The surface this binder covers on its target, 6-phosphofructokinase, includes the edge of a β-sheet, the helices on either side, and nearby loops. The 72-residue minibinder meets it mainly with one helix and one strand. Every structure and outcome here is a prediction, and none rests on binding measurements.

Target sequence: MPNKIKKIGVFTSGGDSPGMNAAIRSVVRSCAYYNIECIGIYRGYEGLMEGDFESMDARSVKGIINKGGTILKSARSTEFRTKEGRQKAYDQLNKAGIDALVAIGGDGTFTGALVFNEEFGFPVMVFQELSIMILLERLIH

Starting binder: MKKKLKKLDKLFRKLIKLWPNAIELFRKNKGKKEPEKIEIEIPDEDAKDGSKTKVTVYISPNGDITIVRVVL

Modelled complex:
């Protein structure tokens, strides 16, 4: 496995959507499976710029499926649309030693991630919230 | 309920494992100016009919840098 990814940050962004807690849980559990440190990032791009981080493991996500909204919350960020805001986010990621991001959200989340990736070369996986709902509906029946 | 969560867990495990392959593909595209879009299939190991989940991956042309967009 890649020696370069040892710590992954995860956040949810955009509007609340069913299935976000399930996605967070699966990211955290998958990181644990590969012995990759998982860092929850609160309030999307706002918390990213502020360094609002919490280390997470399987215990952190036990029993969250039935909770409403997203345990990581979300917020819109006008500041992240600026180069200065994105620089703050990059500095926080480097300070925390986070190697890659998993963002859960829609088109706006992807657009922010794309600009960030192009500017700083930071690895980002964006998991579409609609895709999460479709997958969960298929798994139910 | 548990079966649904197991499939989601397996999907994320495979996506994280694919990140090194996306990095390798990106190195092959070094110097290209446009992102490369690829479609990969992830087998559903629990499906009896050989069902697969299609994932669209966007590979940035810039150096060791990768962006992955999962769209089902």
């Amino acid at each position: 496995m890649p020696n370069k990814i040892k710590k992954i940050g995860v956040f949810t962004s955009g509007g609340d959507s069913p299935g976000m807690n399930a996605a967070i849980r699966s990211v955290v559990r998958s990181c644990a499976y590969y012995n990759i440190e998982c860092i929850g990032i609160y309030r999307g791009y706002e918390g990213l710029m502020e360094g609002d981080f919490e280390s997470m493991d399987a215990r952190s996500v036990k029993g969250i499926i039935n909770k409403g909204g997203t345990i990581l919350k979300s917020a819109r960020s006008t500041e992240f649309r600026t180069k200065e805001g994105r620089q703050k986010a990059y500095d926080q990621l480097n300070k925390a030693g986070i190697d890659a991001l998993v963002a859960i959200g829609g088109d706006g989340t992807f657009t922010g991630a794309l600009v960030f990736n192009e500017e700083f070369g930071f690895p980002v996986m964006v998991f579409q919230e609609l895709s999460i709902m479709i997958l969960l509906e298929r798994l139910i029946h | 309920m548990k079966k649904k969560l197991k499939k989601l867990d397996k999907l994320f495990r495979k996506l994280i494992k694919l990140w090194p392959n996306a990095i390798e593909l990106f190195r092959k595209n070094k110097g290209k100016k446009e992102p490369e879009k690829i479609e990969i299939e992830i087998p559903d190991e629990d499906a009896k009919d050989g069902s697969k989940t299609k994932v669209t991956v966007y590979i940035s042309p810039n150096g060791d840098i990768t962006i992955v967009r999962v769209v089902l």

Each trial mutates the parent sequence, the best design up to that point, and is compared with it. Mutated positions always belong to the binder.

## Trial 1

Problem: Binder L5 rests on target R25 and I65. D9 forms salt bridges with target R25 and R29 and hydrogen bonds with S26 and S30, while V68 pairs with the target's strand. What follows from L to Y at position 5, D to S at 9 and V to I at 68?

Solution: The variant ranks worse and is dropped. It has no reliable pose to inspect. Losing the negative charge opposite two arginines is a plausible cause, though none of the mutations is isolated.

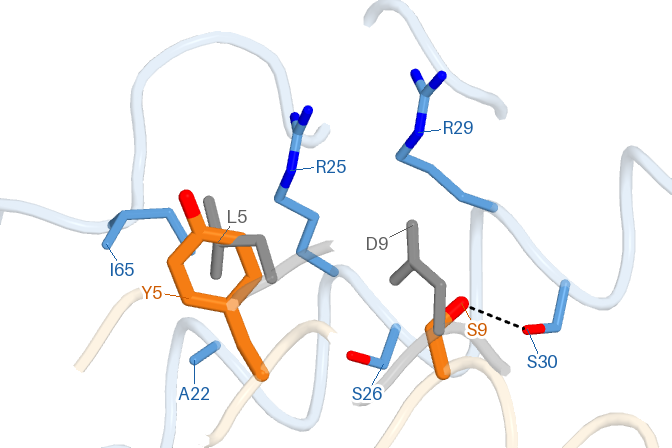
L to Y at 5 and D to S at 9 near target R25, R29 and I65, with old side chains gray, new ones orange and target residues blue. These views use one predicted model apiece and draw its polar contacts as dashes; the text counts only contacts that most of the models share.

## Trial 2

Problem: Binder P20 touches target M1, and the backbone of T66 bonds to target N117 and V124. How do P to L at position 20 and T to N at 66 fare?

Solution: Predicted affinity rises, and both mutations enter the parent sequence. L20 lies against target I5, while N66 keeps the V124 bond and touches P123. Leucine probably suits the helix better than proline, but either mutation could be responsible.

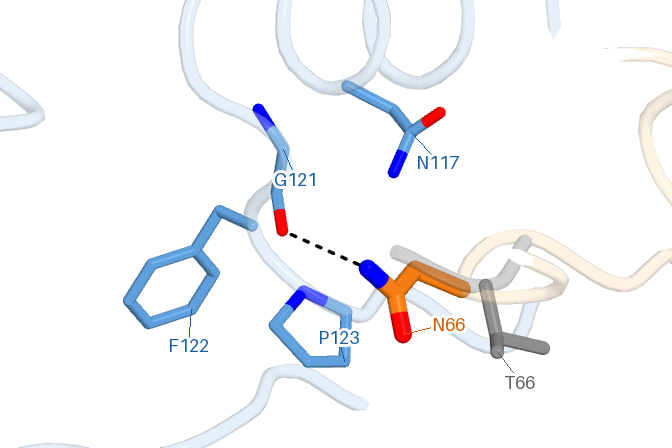
T to N at 66, with target N117, G121 and P123.

## Trial 3

Problem: Binder W19 sits on target A100, V102 and P123 through M125, and V71 grazes target Q128 and S131. What comes of W to F at position 19 with V to K at 71?

Solution: The ranking is essentially unchanged, so the parent sequence stays. F19 keeps all these partners except V102, and K71 leans on Q128. The smaller ring seems to cover enough of this nonpolar patch.

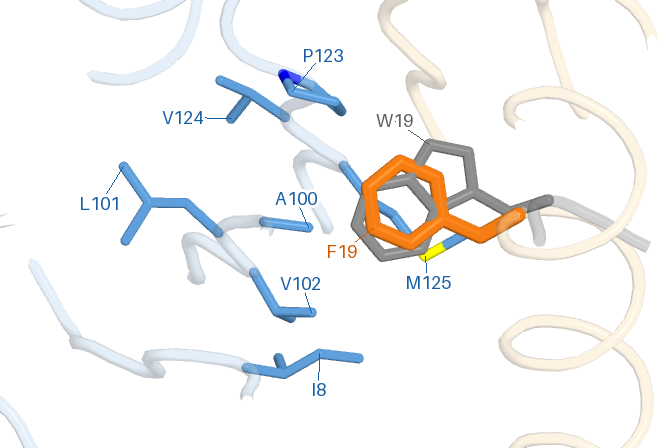
W to F at 19, with target A100, V102, P123 and M125.

## Trial 4

Problem: Binder W19 still occupies that patch. What does W to F at position 19 do alone?

Solution: The design again ranks about level and is not kept. F19 gives up target V102, while binder L20 and I23 gain contacts with target I36 and I5. Either aromatic residue appears to serve, which suggests that K71 also made little difference.

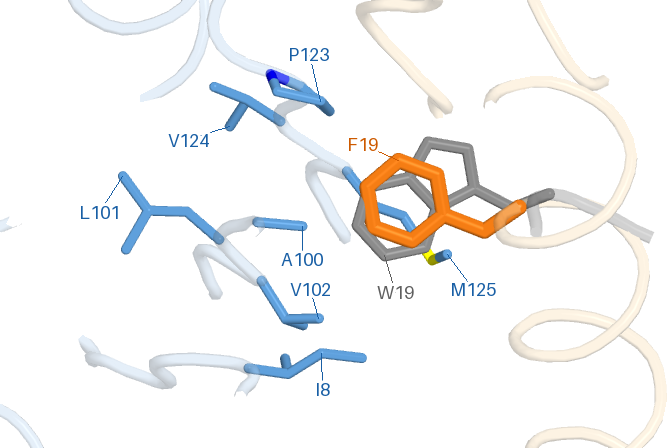
W to F at 19, beside target V102, P123, V124 and M125.

## Trial 5

Problem: Binder K4 lies along target L136, L139 and I140. R69 has a salt bridge to target D107, touches F110 and bonds to Q128. Consider K to Q at position 4 and R to M at 69: which way does the ranking go?

Solution: It barely moves, and neither mutation is retained. Q4 keeps L139 and I140. M69 now meets target F127 and L135, and binder I67 and V68 change partners too. The strand seems to shift, with new nonpolar packing perhaps offsetting the lost salt bridge.

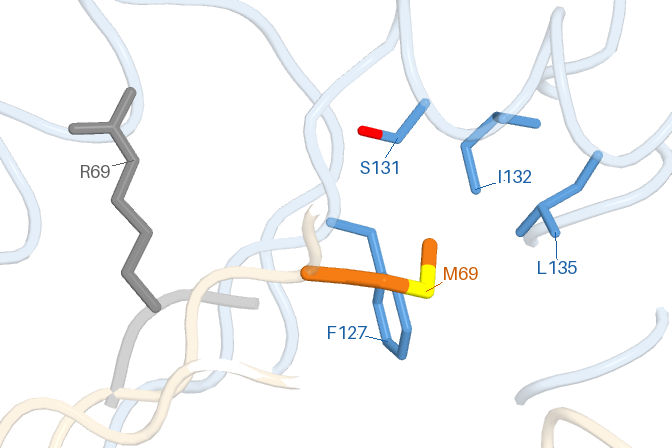
R to M at 69 near target F127, S131 and L135, with the old binder laid onto the new pose.

## Trial 6

Problem: Binder F12 nestles among target A23, S26, V27, F127 and I132. L15 also touches target F127, and I23 touches P123. What happens with F to R at position 12, L to F at 15 and I to R at 23?

Solution: This is a far poorer predicted binder, with no dependable pose, and it is discarded. Putting a charge into the largely nonpolar pocket of F12 is a likely cause, although the other mutations may contribute.

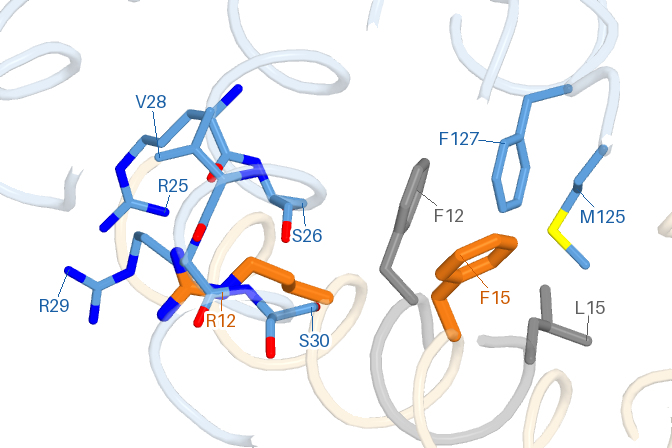
F to R at 12 and L to F at 15, laid onto the earlier pose near target S26, M125 and F127.

## Trial 7

Problem: Binder K4 touches target L136, L139 and I140, whereas loop residues A47 and S51 have no stable partner. What is the effect of K to V at position 4, A to L at 47 and S to K at 51?

Solution: The modelled interaction gets stronger, and all three carry forward. V4 keeps L139 and I140. L47 rests on target R138, the backbone of K51 bonds to it, and binder K48 reaches target I140 and H141. The loop's new hold on the target's tail may explain the gain, though valine could also help.

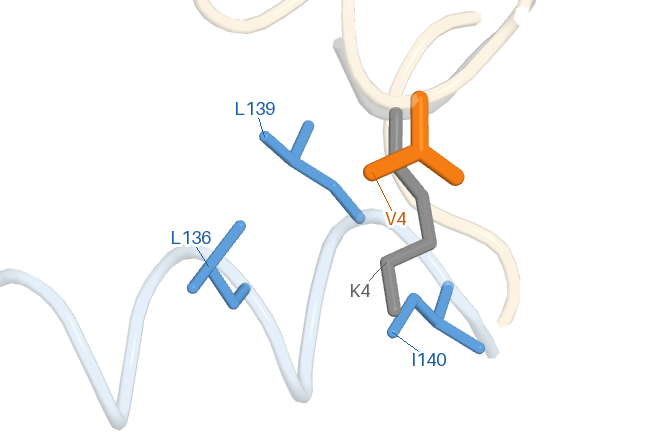
K to V at 4, with target L136, L139 and I140.

## Trial 8

Problem: Binder R27 only brushes target N3, I5 and P123. Does R to H at position 27 matter?

Solution: The variant is inferior by the score and is set aside. H27 finds no lasting partner, and binder K48 and T53 lose contacts with the target's tail. Arginine's reach may help, but such faint contacts hardly explain the result.

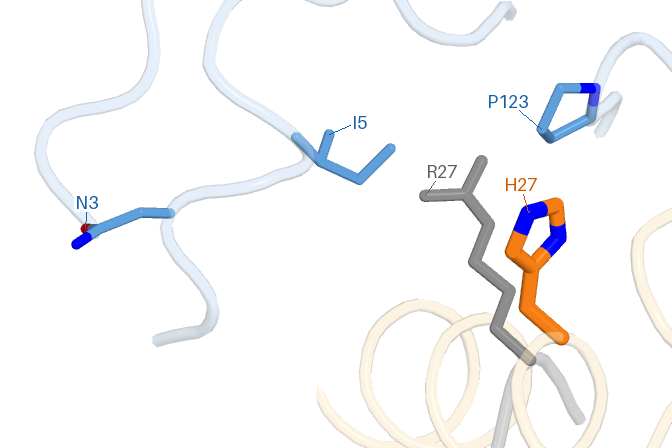
R to H at 27, with target N3, I5 and P123.

## Trial 9

Problem: Binder I16 lightly touches target V27, S30 and M125, and K17 lies against target Y34. How does the design respond to I to V at position 16 and K to A at 17?

Solution: Predicted affinity falls, so the parent sequence stands. V16 reaches Y34, but A17 scarcely does. Shortening both side chains may leave this face of the target less well covered.

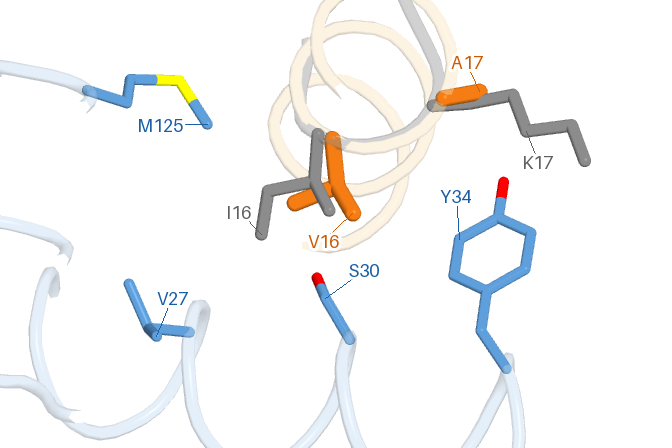
I to V at 16 and K to A at 17, with target V27, S30 and Y34.

## Trial 10

Problem: Binder R13 spans target S30, Y33 and Y34. N66 skims target N117, V124 and M125, and V68 rests on M125. What results from R to P at position 13, N to R at 66 and V to L at 68?

Solution: The design ranks far worse and is rejected. P13 retains only Y34, although R66 and L68 form backbone bonds to the target's strand. Proline probably distorts the helix, since binder D9 and F12 also lose contacts, but it is not tested alone.

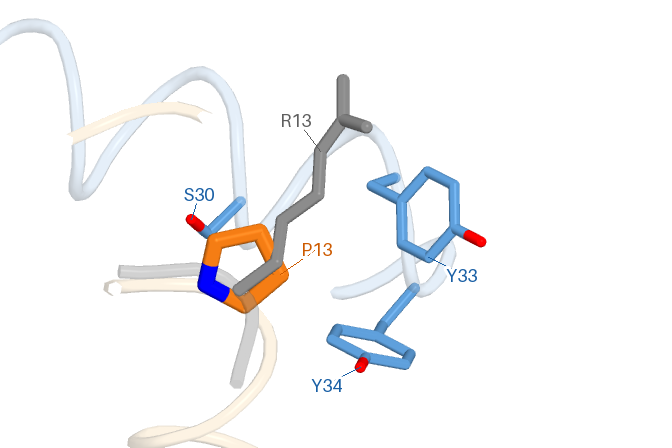
R to P at 13, with target S30, Y33 and Y34.

## Trial 11

Problem: Binder L8 fits against target A22, S26 and L139, and L11 against target L135. What about L to V at position 8 with L to D at 11?

Solution: The modelled interaction gets much weaker, and both are dropped. V8 only grazes the target, and D11 has no steady partner. Valine is probably too short here, and aspartate is a poor match for a leucine neighbor. Both also tend to destabilize helices.

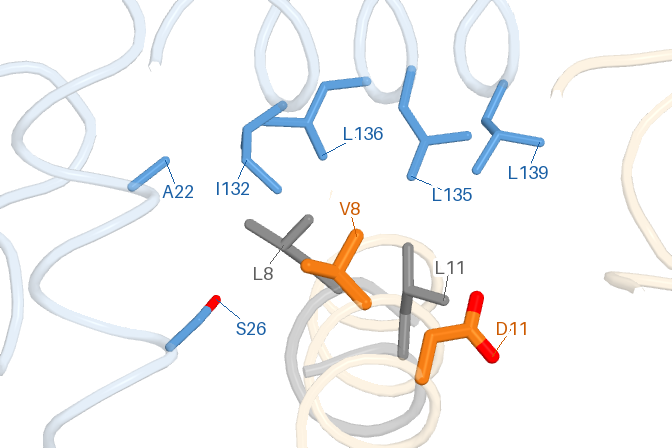
L to V at 8 and L to D at 11, with target A22, S26, L135 and L139.

## Trial 12

Problem: Binder L5 contacts target R25 and I65, and L47 contacts target R138. Where do L to Y at position 5 and L to W at 47 lead?

Solution: They give a poorer predicted binder and are not kept. W47 spreads over target L135, R138 and L139, but Y5 loses R25. Both variants containing Y5 rank worse, which casts suspicion on it without separating it from its companions.

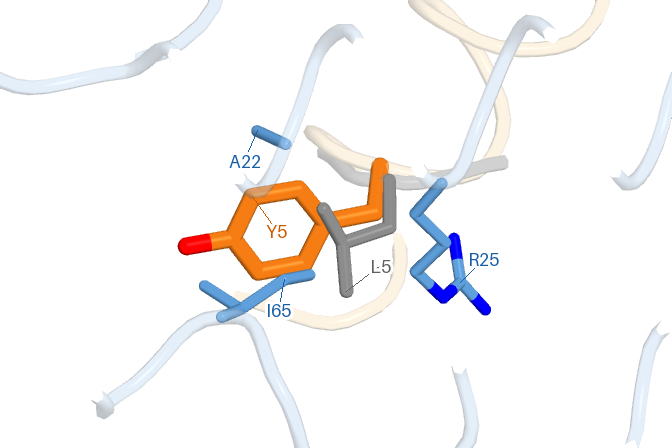
L to Y at 5, with target A22, R25 and I65.

## Trial 13

Problem: Binder L20 lies against target I5. How does L to F at position 20 compare?

Solution: It ranks worse, so leucine stays. F20 touches target I5, I8 and I36, yet binder R13 loses its bond to target S30, and W19 loses L101. The ring may nudge the helix out of place, so touching more residues need not mean fitting better.

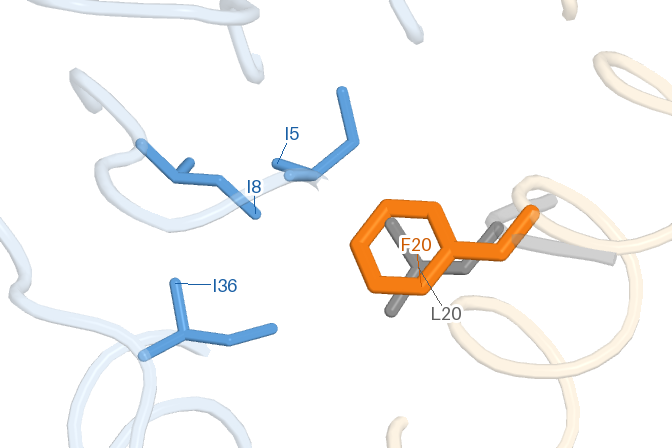
L to F at 20, with target I5, I8 and I36.

## Trial 14

Problem: Binder L8 meets target A22, S26 and L139, while R13 covers target S30, Y33 and Y34. What do L to I at position 8 and R to L at 13 bring?

Solution: Predicted affinity declines, and the parent sequence is retained. L13 keeps most of arginine's contacts, but I8 trades its partners for target L136. Like valine, isoleucine branches next to the backbone, a shape that may fit poorly here, although neither is tested alone.

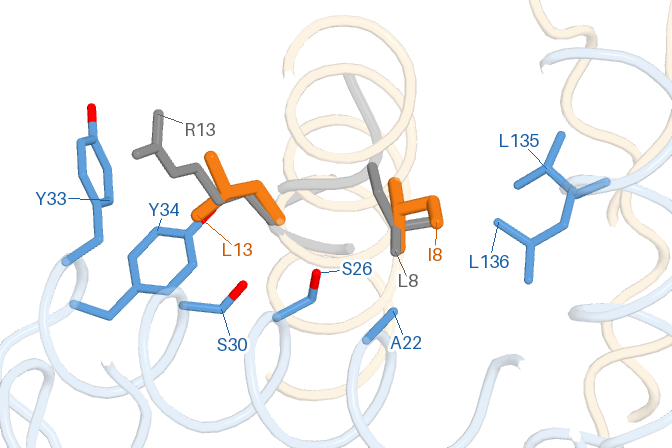
L to I at 8 and R to L at 13, with target A22, S26, Y34 and L136.

## Trial 15

Problem: Binder S60, on the second strand, has no steady contact with the target. What does S to Q at position 60 change?

Solution: The variant is superior by the score and becomes the parent sequence. Q60 has no target partner either. Elsewhere, binder K51 settles against target R138 and K48 loses H141. The contacts offer no clear explanation.

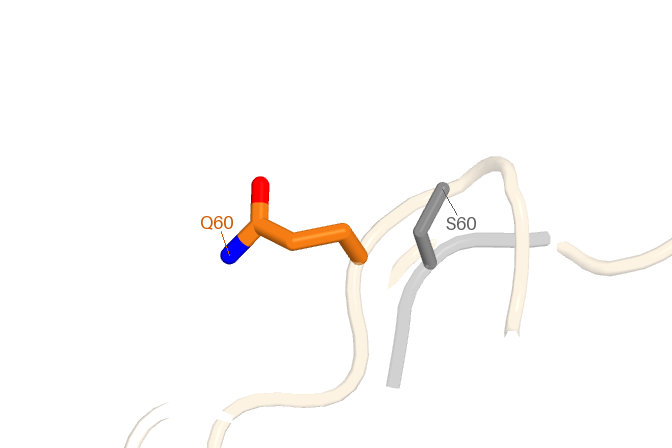
S to Q at 60, with no target residue close enough to draw.

## Trial 16

Problem: Binder E36 has no stable target partner, and binder I65 touches target L114. How do E to Q at position 36 and I to V at 65 turn out?

Solution: The result is a better predicted binder, and both are adopted. Q36 stays out of contact, while V65 lies on target G121 and P123. Binder N62 and N66 gain hydrogen bonds to target N117. The smaller side chain may let the strand settle, though removing the charge at 36 could also matter.

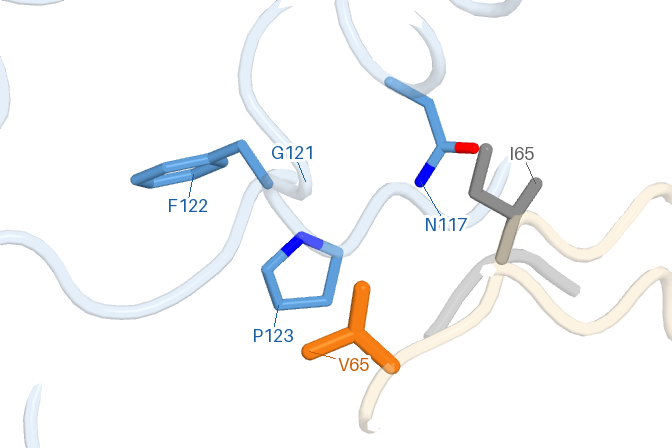
I to V at 65 near target N117, G121 and P123, with the old binder laid onto the new pose.

## Trial 17

Problem: Binder D64 sits in a loop without a steady target contact. What is the outcome of D to Y at position 64?

Solution: The modelled interaction weakens, and aspartate stays. Y64 reaches target F110, L114, V124 and V126, while binder K48 loses its packing on target R138 and L139. The ring enters a patch that binder I67 already uses, so it may disturb the pose.

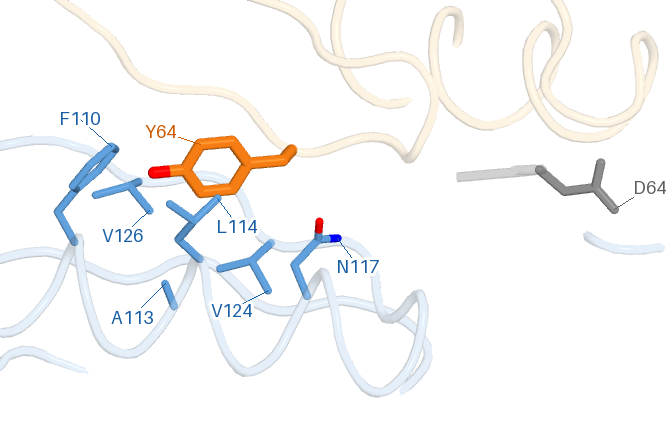
D to Y at 64 near target F110, L114 and V126, with the old binder laid onto the new pose.

## What the target wants

The best design comes from trial 16. It ranks far better than the start and has a confidently predicted interface. It carries V4, L20, Q36, L47, K51, Q60, V65 and N66.

Final binder: MKKVLKKLDKLFRKLIKLWLNAIELFRKNKGKKEPQKIEIEIPDEDLKDGKKTKVTVYIQPNGDVNIVRVVL

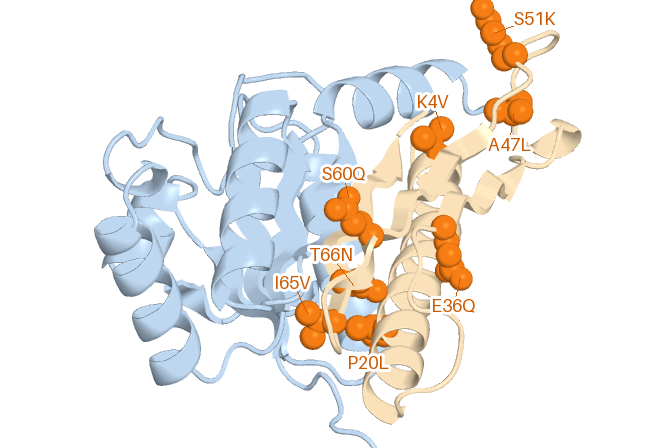
The final complex, target pale blue and binder pale orange, with side chains that differ from the start as orange spheres.

On the binder's helix, the predictions favor leucines at 5, 8, 11 and 15, with F12 against target V27 and F127. Position 19 takes either tryptophan or phenylalanine, while 20 prefers leucine to phenylalanine. D9 complements target R25 and R29, and long side chains at 13 and 17 cover target Y34. Much of this evidence comes from grouped mutations.

On the binder's strand, the favored design pairs the backbone of 66, 68 and 70 with target V124, V126 and Q128. Valine sits at 65, and I67 covers target F110 and L114. R69 meets target D107, though its salt bridge appears replaceable. The binder's loop from 46 to 53 holds the target's tail around R138.

The predictions argue against charges at 11 or 12, proline at 13, serine at 9, valine or isoleucine at 8, and histidine at 27. They also disfavor the aromatic rings tried at 5, 20, 47 and 64, even where these reach more of the target.